# Design review: a nanobody against an Isosphaeraceae carboxypeptidase regulatory-like domain

The nanobody covered a patch of strands and adjoining loops on a carboxypeptidase regulatory-like domain-containing protein from Isosphaeraceae. This surface was largely polar, with acidic side chains around an arginine, a histidine nearby and stretches of exposed loop backbone.

Target sequence: MILDRRAAMLAALLLPFAGSGCGGVPEAAAKLSTTVPVQGKVTYKGKPLTHGTVVFEPDAGREAHGEIGPDGGYTLSTFKAGDGAVAGKHRISISGLNKKDLPLKYHAPSSSAIEFEVGADKSDYPIDLK

Starting nanobody: QVQLQESGGGLVQAGGSLRLSCAASGSIEKITGMDWDRQAPGKQRELVATISSYGRTTYADSVKGRFTISRDNAKNTVYLQMNSLKPEDTAVYYCNAVSYTRAGGPIQYWGQGTQVTVSS

Predicted structure:
């Protein structure tokens, strides 16, 4: 059966062009937040990193990203700013740095050897490289 | 800015196949992480398939074994191969991408959606 595009529009309000409307209401499109807060600091050889991006790649679901600030701090976002990461096991990597600033093994989740179990029971995940 | 354009939806009989594409254009230098979501009438949006910035794929249980996500980095395009389609797969399918800029944090982009209708 052919579905009505209006019904599809209601289901997909994150990018509301089809409704032209104002927009769809991304939150009202029932994009459920299944994330928990995640933050921390990144150090390399005891010194804070001052830029770059932390990536949490989960076993299931969407990956999360957080930009590293001048003090080494990061806060993850998956669907909207600061909402954290999906629960479960994640492989961690750091992107956006040159190999001379950070060894290549940390640039990919398959080689970084860093894993965290993300859950609602804690929100601080310090990342100490090397 | 980045724009995402889905294509490949349409009407298909149960048991058939469709291949969705999501092509990124614009300032696309750092597109990473791309997903497919869907939303059926009267239901909550659900994540269908993910492909990480490093190529790891995951799937919702309802589509595992039938759907395959893949990415062509040279074309900045993600595909969803949908086989053995069922009427329950009827939905609007949306793609999502994340990019980074040096001036700001990660930015997420969404496509407008493509309708998939599976008839019995």
């Amino acid at each position: 059966m052919i579905l009505d595009r209006r019904a599809a529009m209601l289901a997909a309000l994150l990018l509301p062009f089809a409704g032209s409307g104002c927009g769809g209401v991304p939150e009202a499109a029932a994009k459920l937040s299944t994330t928990v807060p995640v933050q921390g600091k990144v150090t390399y050889k005891g010194k804070p990193l001052t830029h770059g991006t932390v990536v949490f790649e989960p076993d299931a679901g969407r990956e999360a990203h957080g930009e590293i600030g001048p003090d080494g701090g990061y806060t993850l976002s998956t669907f909207k700013a600061g909402d954290g990461a999906v629960a479960g096991k994640h492989r961690i990597s750091i992107s956006g740095l040159n190999k001379k600033d950070l060894p290549l093994k940390y640039h990919a989740p398959s080689s970084s050897a860093i894993e965290f179990e993300v859950g609602a029971d804690k929100s601080d995940y310090p990342i100490d490289l090397k | 800015q980045v724009q995402l354009q889905e294509s490949g939806g349409g009407l298909v009989q149960a048991g058939g196949s469709l291949r969705l594409s999501c092509a990124a254009s614009g300032s696309i230098e750092k597109i990473t992480g791309m997903d497919w979501d869907r939303q059926a009438p009267g239901k909550q949006r659900e994540l269908v398939a993910t492909i990480s910035s490093y190529g790891r794929t995951t799937y919702a249980d309802s589509v595992k074994g039938r759907f395959t996500i893949s990415r062509d980095n040279a074309k900045n395009t993600v595909y969803l191969q949908m086989n053995s389609l069922k009427p329950e797969d009827t939905a609007v399918y949306y793609c999502n991408a994340v990019s980074y800029t040096r001036a700001g944090g990660p930015i997420q982009y969404w496509g407008q959606g493509t309708q998939v209708t599976v008839s019995s």

Residues are numbered sequentially along each chain, without an antibody scheme. At the start, binder D35 and D37 formed salt bridges with target R62. CDR2 lay against target E57, D59 and E63, while CDR3 reached target H65 and F79. Every structure and every change in binding described here was predicted by computation, and none was measured. Each variant was compared with the parent sequence, meaning the best design up to that point.

## 1. Y100F

Y100F left computed binding about the same and was not kept. The pose shifted, but phenylalanine at this CDR3 position rested against target H65 as tyrosine had, suggesting that the hydroxyl added little at this stage.

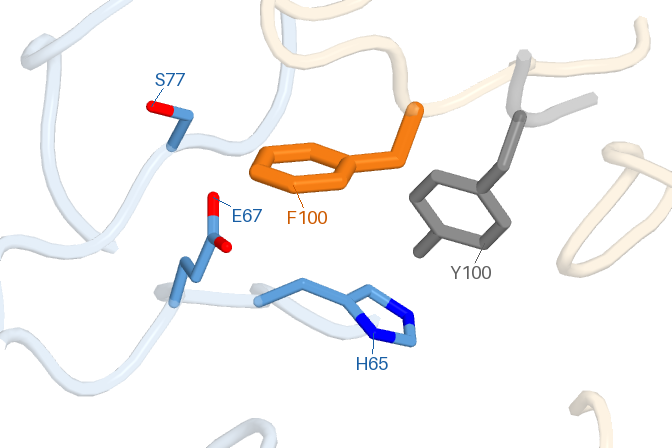
Y100F near target H65, E67 and S77, with the old binder laid onto the new pose; old side chains are gray, new ones orange and target residues blue. These views use one predicted model apiece and draw its polar contacts as dashes; the discussion ignores those that don't recur across predictions.

## 2. Y54I+T58Y

With Y54I+T58Y, computed binding went down. In the parent's CDR2, Y54 hydrogen-bonded to the backbone of target H107 and lay against target A108 and P109, while T58 touched target A60. Isoleucine cannot make that hydrogen bond, but the variant could not be placed reliably, leaving the cause uncertain.

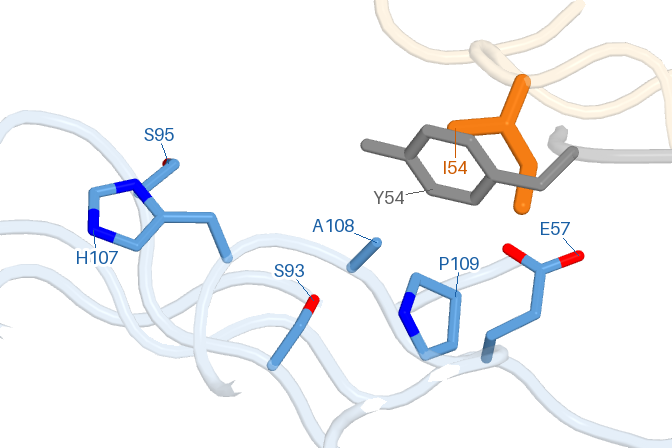
Y54I with target E57, H107, A108 and P109.

## 3. G105L

Computed binding went up with G105L, which entered the parent sequence. Glycine at this CDR3 position had no consistent partner, whereas leucine reached target A81, plausibly adding a small hydrophobic contact. The pose also moved: binder R45, V98 and Y100 met target A28, R62 and S77, respectively, and binder Q108 lost its packing against target F79.

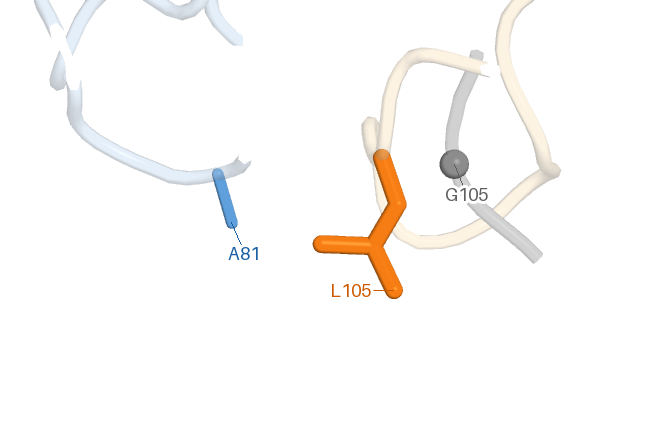
G105L beside target A81, with the old binder laid onto the new pose.

## 4. S52G+S53E

S52G+S53E made little difference to computed binding, so the parent sequence stood. In CDR2, glycine gave up the hydrogen bond from S52 to target E57. Binder E53 kept a backbone hydrogen bond to target E63 but brought two negative charges together. The contacts did not explain why these apparent costs were tolerated.

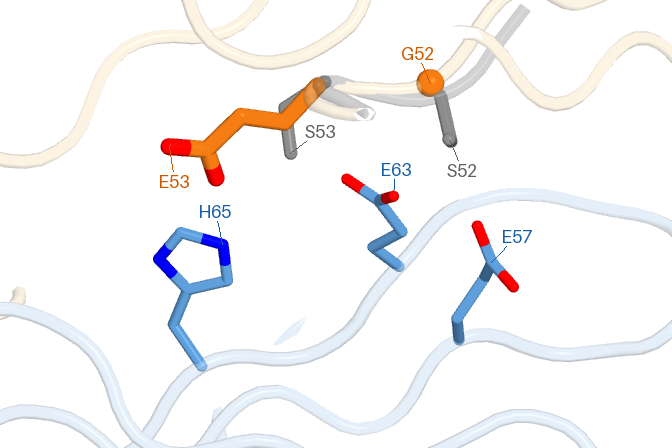
S52G+S53E among target E57, E63 and H65.

## 5. S53N+Y100H

S53N+Y100H sent computed binding down. Binder N53 lost serine's hydrogen bonds to target E63. Binder H100 still met target H65, but lacked tyrosine's packing and hydrogen bond at target S77. Either loss could have contributed.

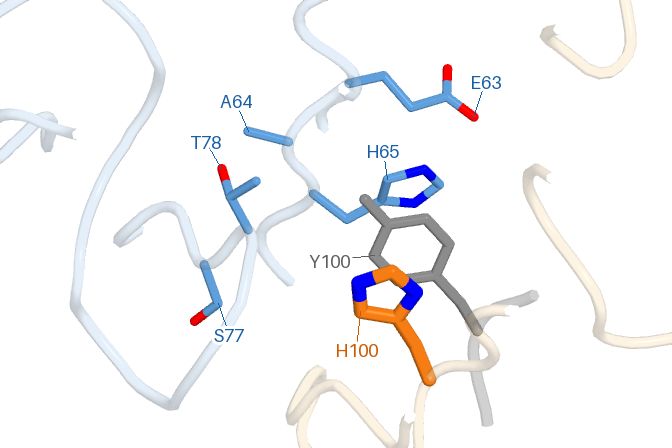
Y100H with target E63, H65, S77 and T78.

## 6. T32S+R56F

Computed binding fell sharply with T32S+R56F. In CDR2, R56 had formed salt bridges with target E57 and D59 and a hydrogen bond to the backbone of target P58. Phenylalanine offered only packing, against target E57 and P109. Removing a positive charge from this acidic patch probably hurt, although T32S in CDR1 also loosened contact with target H65.

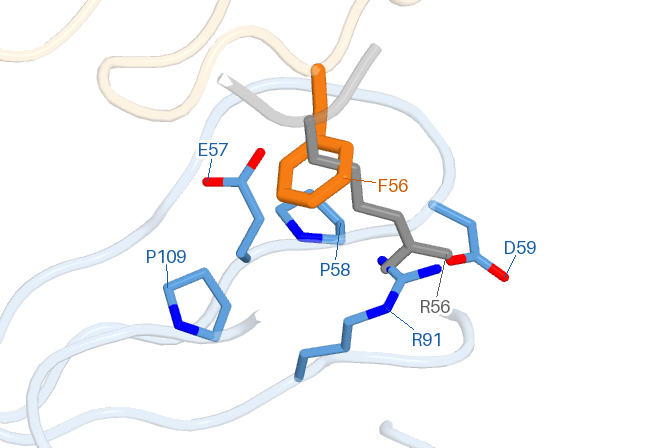
R56F near target E57, P58, D59 and P109.

## 7. V98F+Y100D

V98F+Y100D drove computed binding far down, and no dependable pose emerged. In the parent's CDR3, V98 sat against target R62, and Y100 against target H65 and S77. Phenylalanine may have crowded the arginine, while the short, charged aspartate offered no ring to cover the histidine.

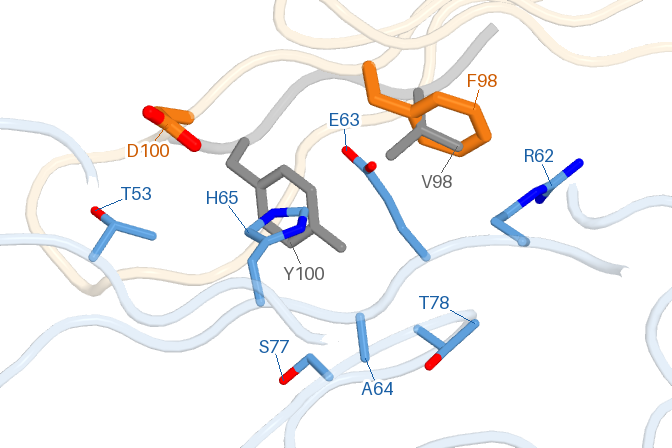
V98F+Y100D with target R62, E63, H65 and S77.

## 8. D35E+S52K

For D35E+S52K, computed binding dropped steeply. The substitutions altered two polar contacts, the CDR1 salt bridge from D35 to target R62 and the CDR2 hydrogen bond from S52 to target E57. Both new charges suited those partners, so the extra length may have been the problem, but there was no reliable pose to confirm it.

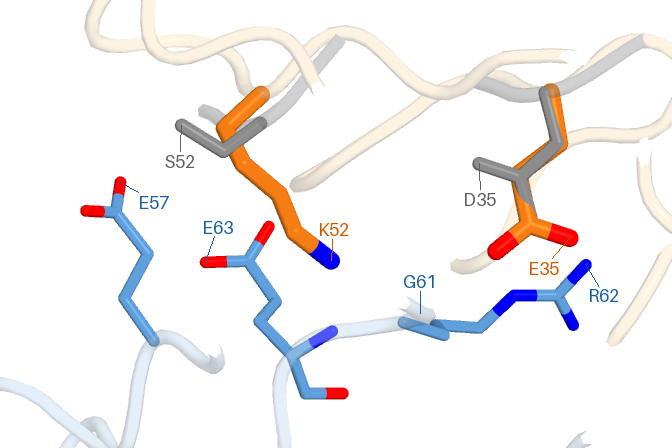
D35E+S52K laid onto the earlier design's pose, near target E57, R62 and E63.

## 9. Y100L+P106V

Y100L+P106V brought a large fall in computed binding. P106 in CDR3 had nestled against the target loop from S77 to K80, which binder Y100 also touched. The variant could not be positioned with confidence. Losing proline's rigidity, tyrosine's flat ring or both may have spoiled the fit.

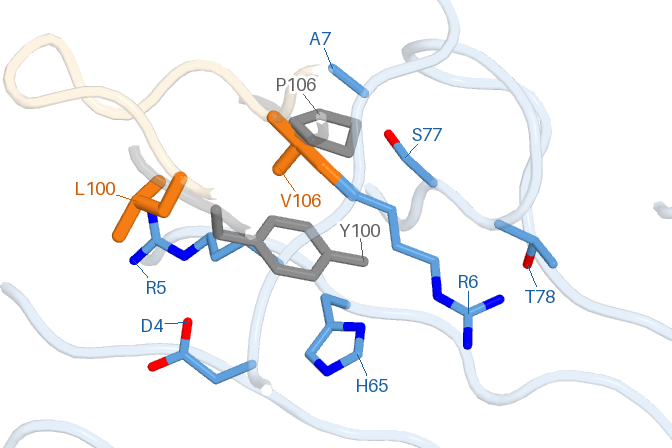
Y100L+P106V with target D4 to A7, H65, S77 and T78.

## 10. Y54R+R56A

Computed binding went far down with Y54R+R56A. Alanine removed the salt bridges from binder R56 to target E57 and D59. Binder R54 paired with target E57 instead, but lost tyrosine's contacts with target H107 to P109, and binder L105 left target A81 as the pose moved. The relocated charge apparently could not make up for these losses.

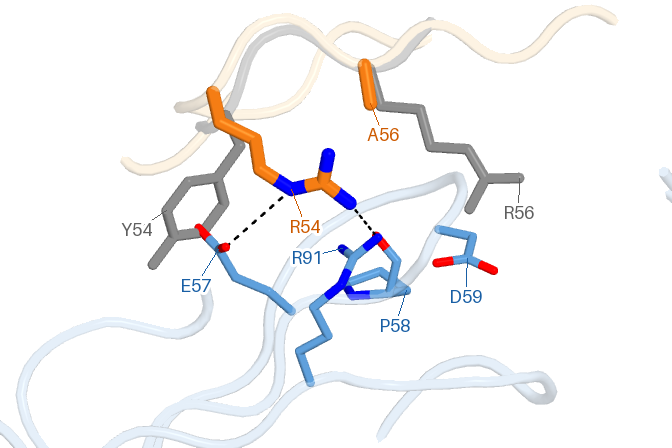
Y54R+R56A near target E57, D59 and R91, with the old binder laid onto the new pose.

## 11. Y100L+P106D

Y100L+P106D lowered computed binding greatly and gave no trustworthy pose. Aspartate introduced a charge where proline had fitted against target S77 to K80. Because this variant shared Y100L with variant 9, neither revealed the separate cost of replacing the proline.

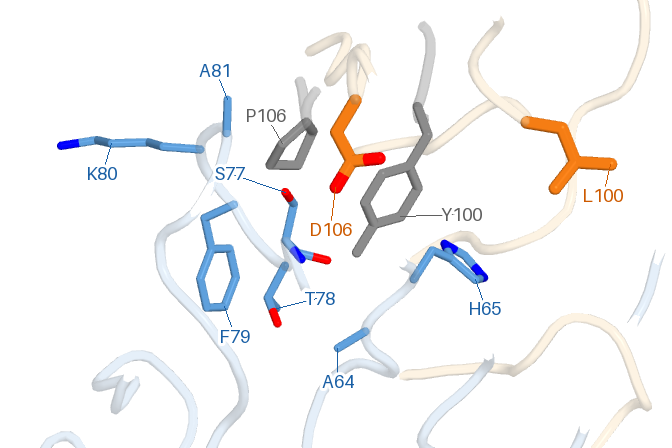
Y100L+P106D beside target H65 and S77 to A81.

## 12. L105F

Computed binding held roughly steady with L105F, and leucine stayed in the parent sequence. Both side chains lay against target A81. An alanine offers little surface, which may be why the larger ring brought no benefit.

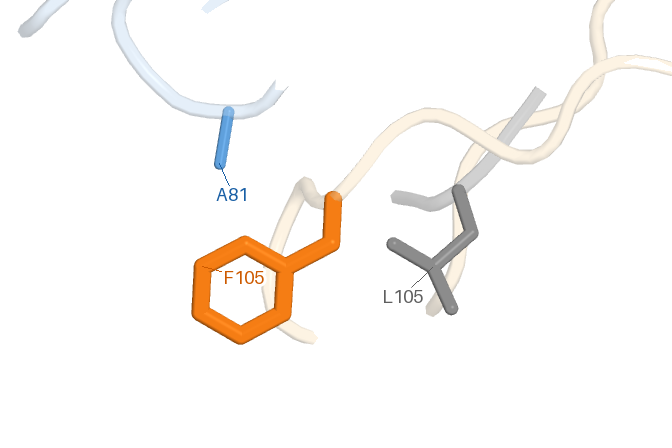
L105F beside target A81.

## 13. G33W+Y100E

With G33W+Y100E, computed binding went down heavily, and the pose was uncertain. G33 in CDR1 had only grazed target E63, and there may have been no room for tryptophan. Glutamate, meanwhile, replaced the ring that covered target H65 with a negative charge near an acidic surface.

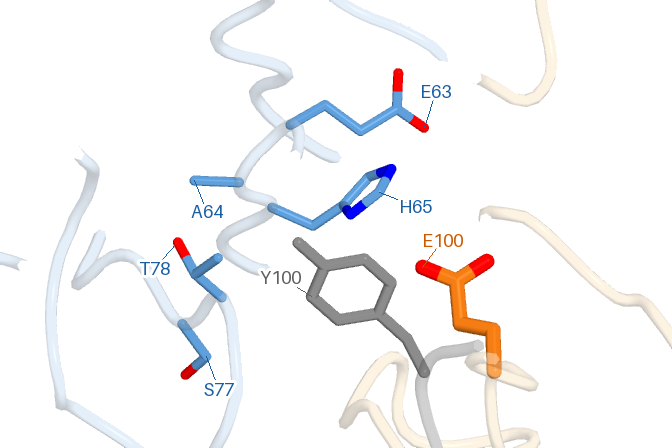
Y100E with target E63, H65, S77 and T78.

## 14. R56K+T58S

R56K+T58S raised computed binding, and both CDR2 substitutions were carried forward. Lysine kept a positive charge against target E57 and D59, though without arginine's salt bridges in this structure. Serine preserved the contact with target A60 and added a hydrogen bond to the backbone of target G61. That bond may have helped, but neither substitution was tried alone.

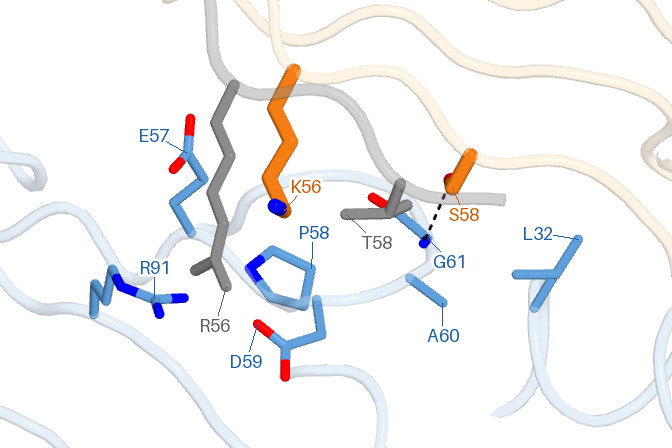
R56K+T58S along target E57 to G61, with target R91.

## 15. T32N+Q108N

Computed binding rose with T32N+Q108N, which became the parent sequence. In CDR3, N108 kept glutamine's hydrogen bond to the backbone of target F79 and added one to target R62. Binder N32 only brushed target H65, while binder Y100 gained hydrogen bonds to the backbone of target E63 and T78. Together these gains seemingly outweighed losses elsewhere, including the bonds from binder S53 to target E63.

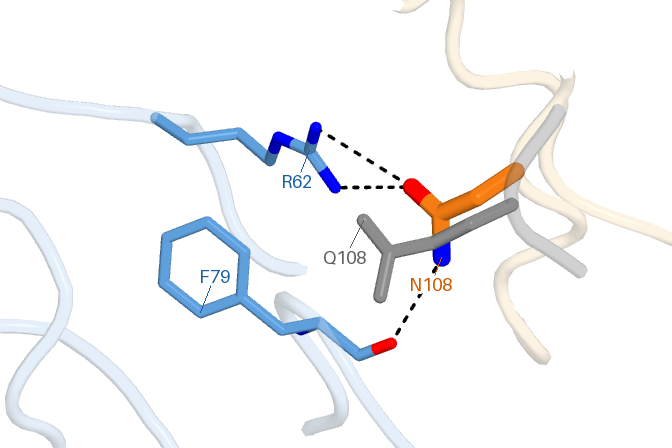
Q108N with target R62 and F79.

## 16. G33V+A103G

G33V+A103G took computed binding down. Valine pressed against target R62 and E63, where glycine had made no lasting contact, while CDR3 position 103 hardly reached target E67 in either form. The added contact may have been unfavorable because it put a branched, nonpolar group against charged residues.

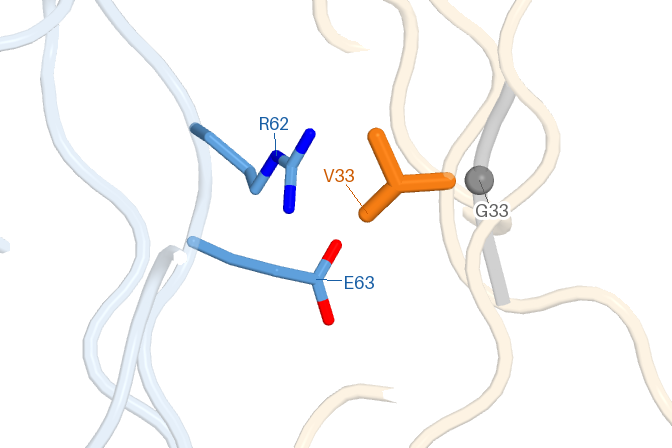
G33V beside target R62 and E63.

## 17. S52N+A103G

With S52N+A103G, computed binding went up, and both substitutions were kept. Binder S52 had by then almost lost touch with target E57, and the longer asparagine restored a hydrogen bond. Binder S53 also regained its bonds to target E63. Binder G103 stayed peripheral, so the contacts pointed to S52N, although an effect of glycine on the loop could not be excluded.

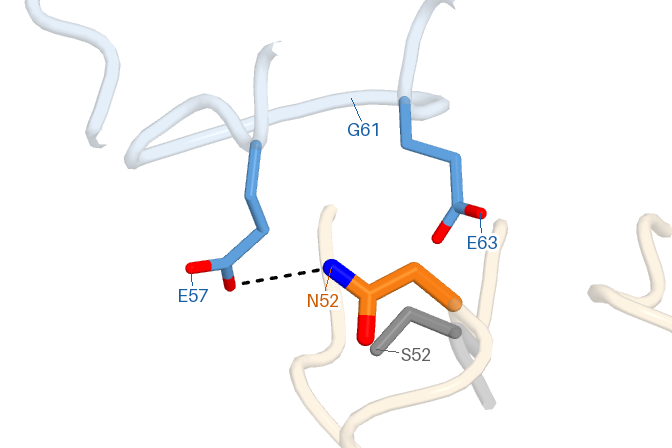
S52N near target E57, G61 and E63.

## 18. G33V+Y54R

Computed binding declined with G33V+Y54R. Binder R54 formed salt bridges with target E57 and E63 and still touched target P109. However, binder V33 again lay against target R62 and E63, and binder S53 lost its hydrogen bonds to the latter. The new contacts may have disturbed a better polar arrangement.

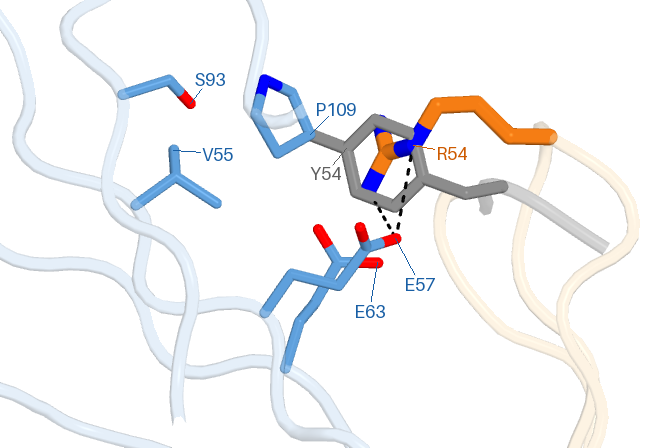
Y54R with target E57, E63 and P109.

## What this target wants from a binder

Variant 17 was the best design, with computed binding far above that of the start and a confidently predicted interface. It carried T32N+S52N+R56K+T58S+A103G+G105L+Q108N.

Final nanobody: QVQLQESGGGLVQAGGSLRLSCAASGSIEKINGMDWDRQAPGKQRELVATINSYGKTSYADSVKGRFTISRDNAKNTVYLQMNSLKPEDTAVYYCNAVSYTRGGLPINYWGQGTQVTVSS

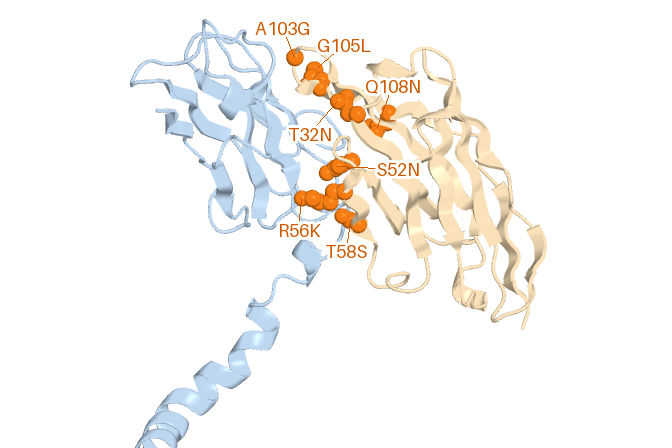
The final complex, with the target pale blue, the binder pale orange and side chains that differ from the start as orange spheres.

The predictions favored surrounding target R62 with compact binder side chains: D35 for a salt bridge, N96 and N108 for hydrogen bonds, and V98 for packing. In CDR2 they favored small polar residues, with N52, S53 and S58 bonding to target E57, E63 and G61, respectively, alongside tyrosine at 54 against target P109. A positive charge suited binder position 56, where lysine bridged to target E57 and D59 in the final structure. In CDR3 they favored tyrosine or phenylalanine at 100 over target H65, proline at 106 against target S77 to K80, and leucine or phenylalanine at 105 on target A81.

The predictions argued against enlarging binder G33, replacing Y54 or P106, removing the charge at 56, or putting leucine, histidine or an acid at 100. Variants with larger residues at binder positions 35 or 98, or lysine at 52, also fared poorly. All of these cautions came from paired substitutions, so the cost of each one alone remained an inference.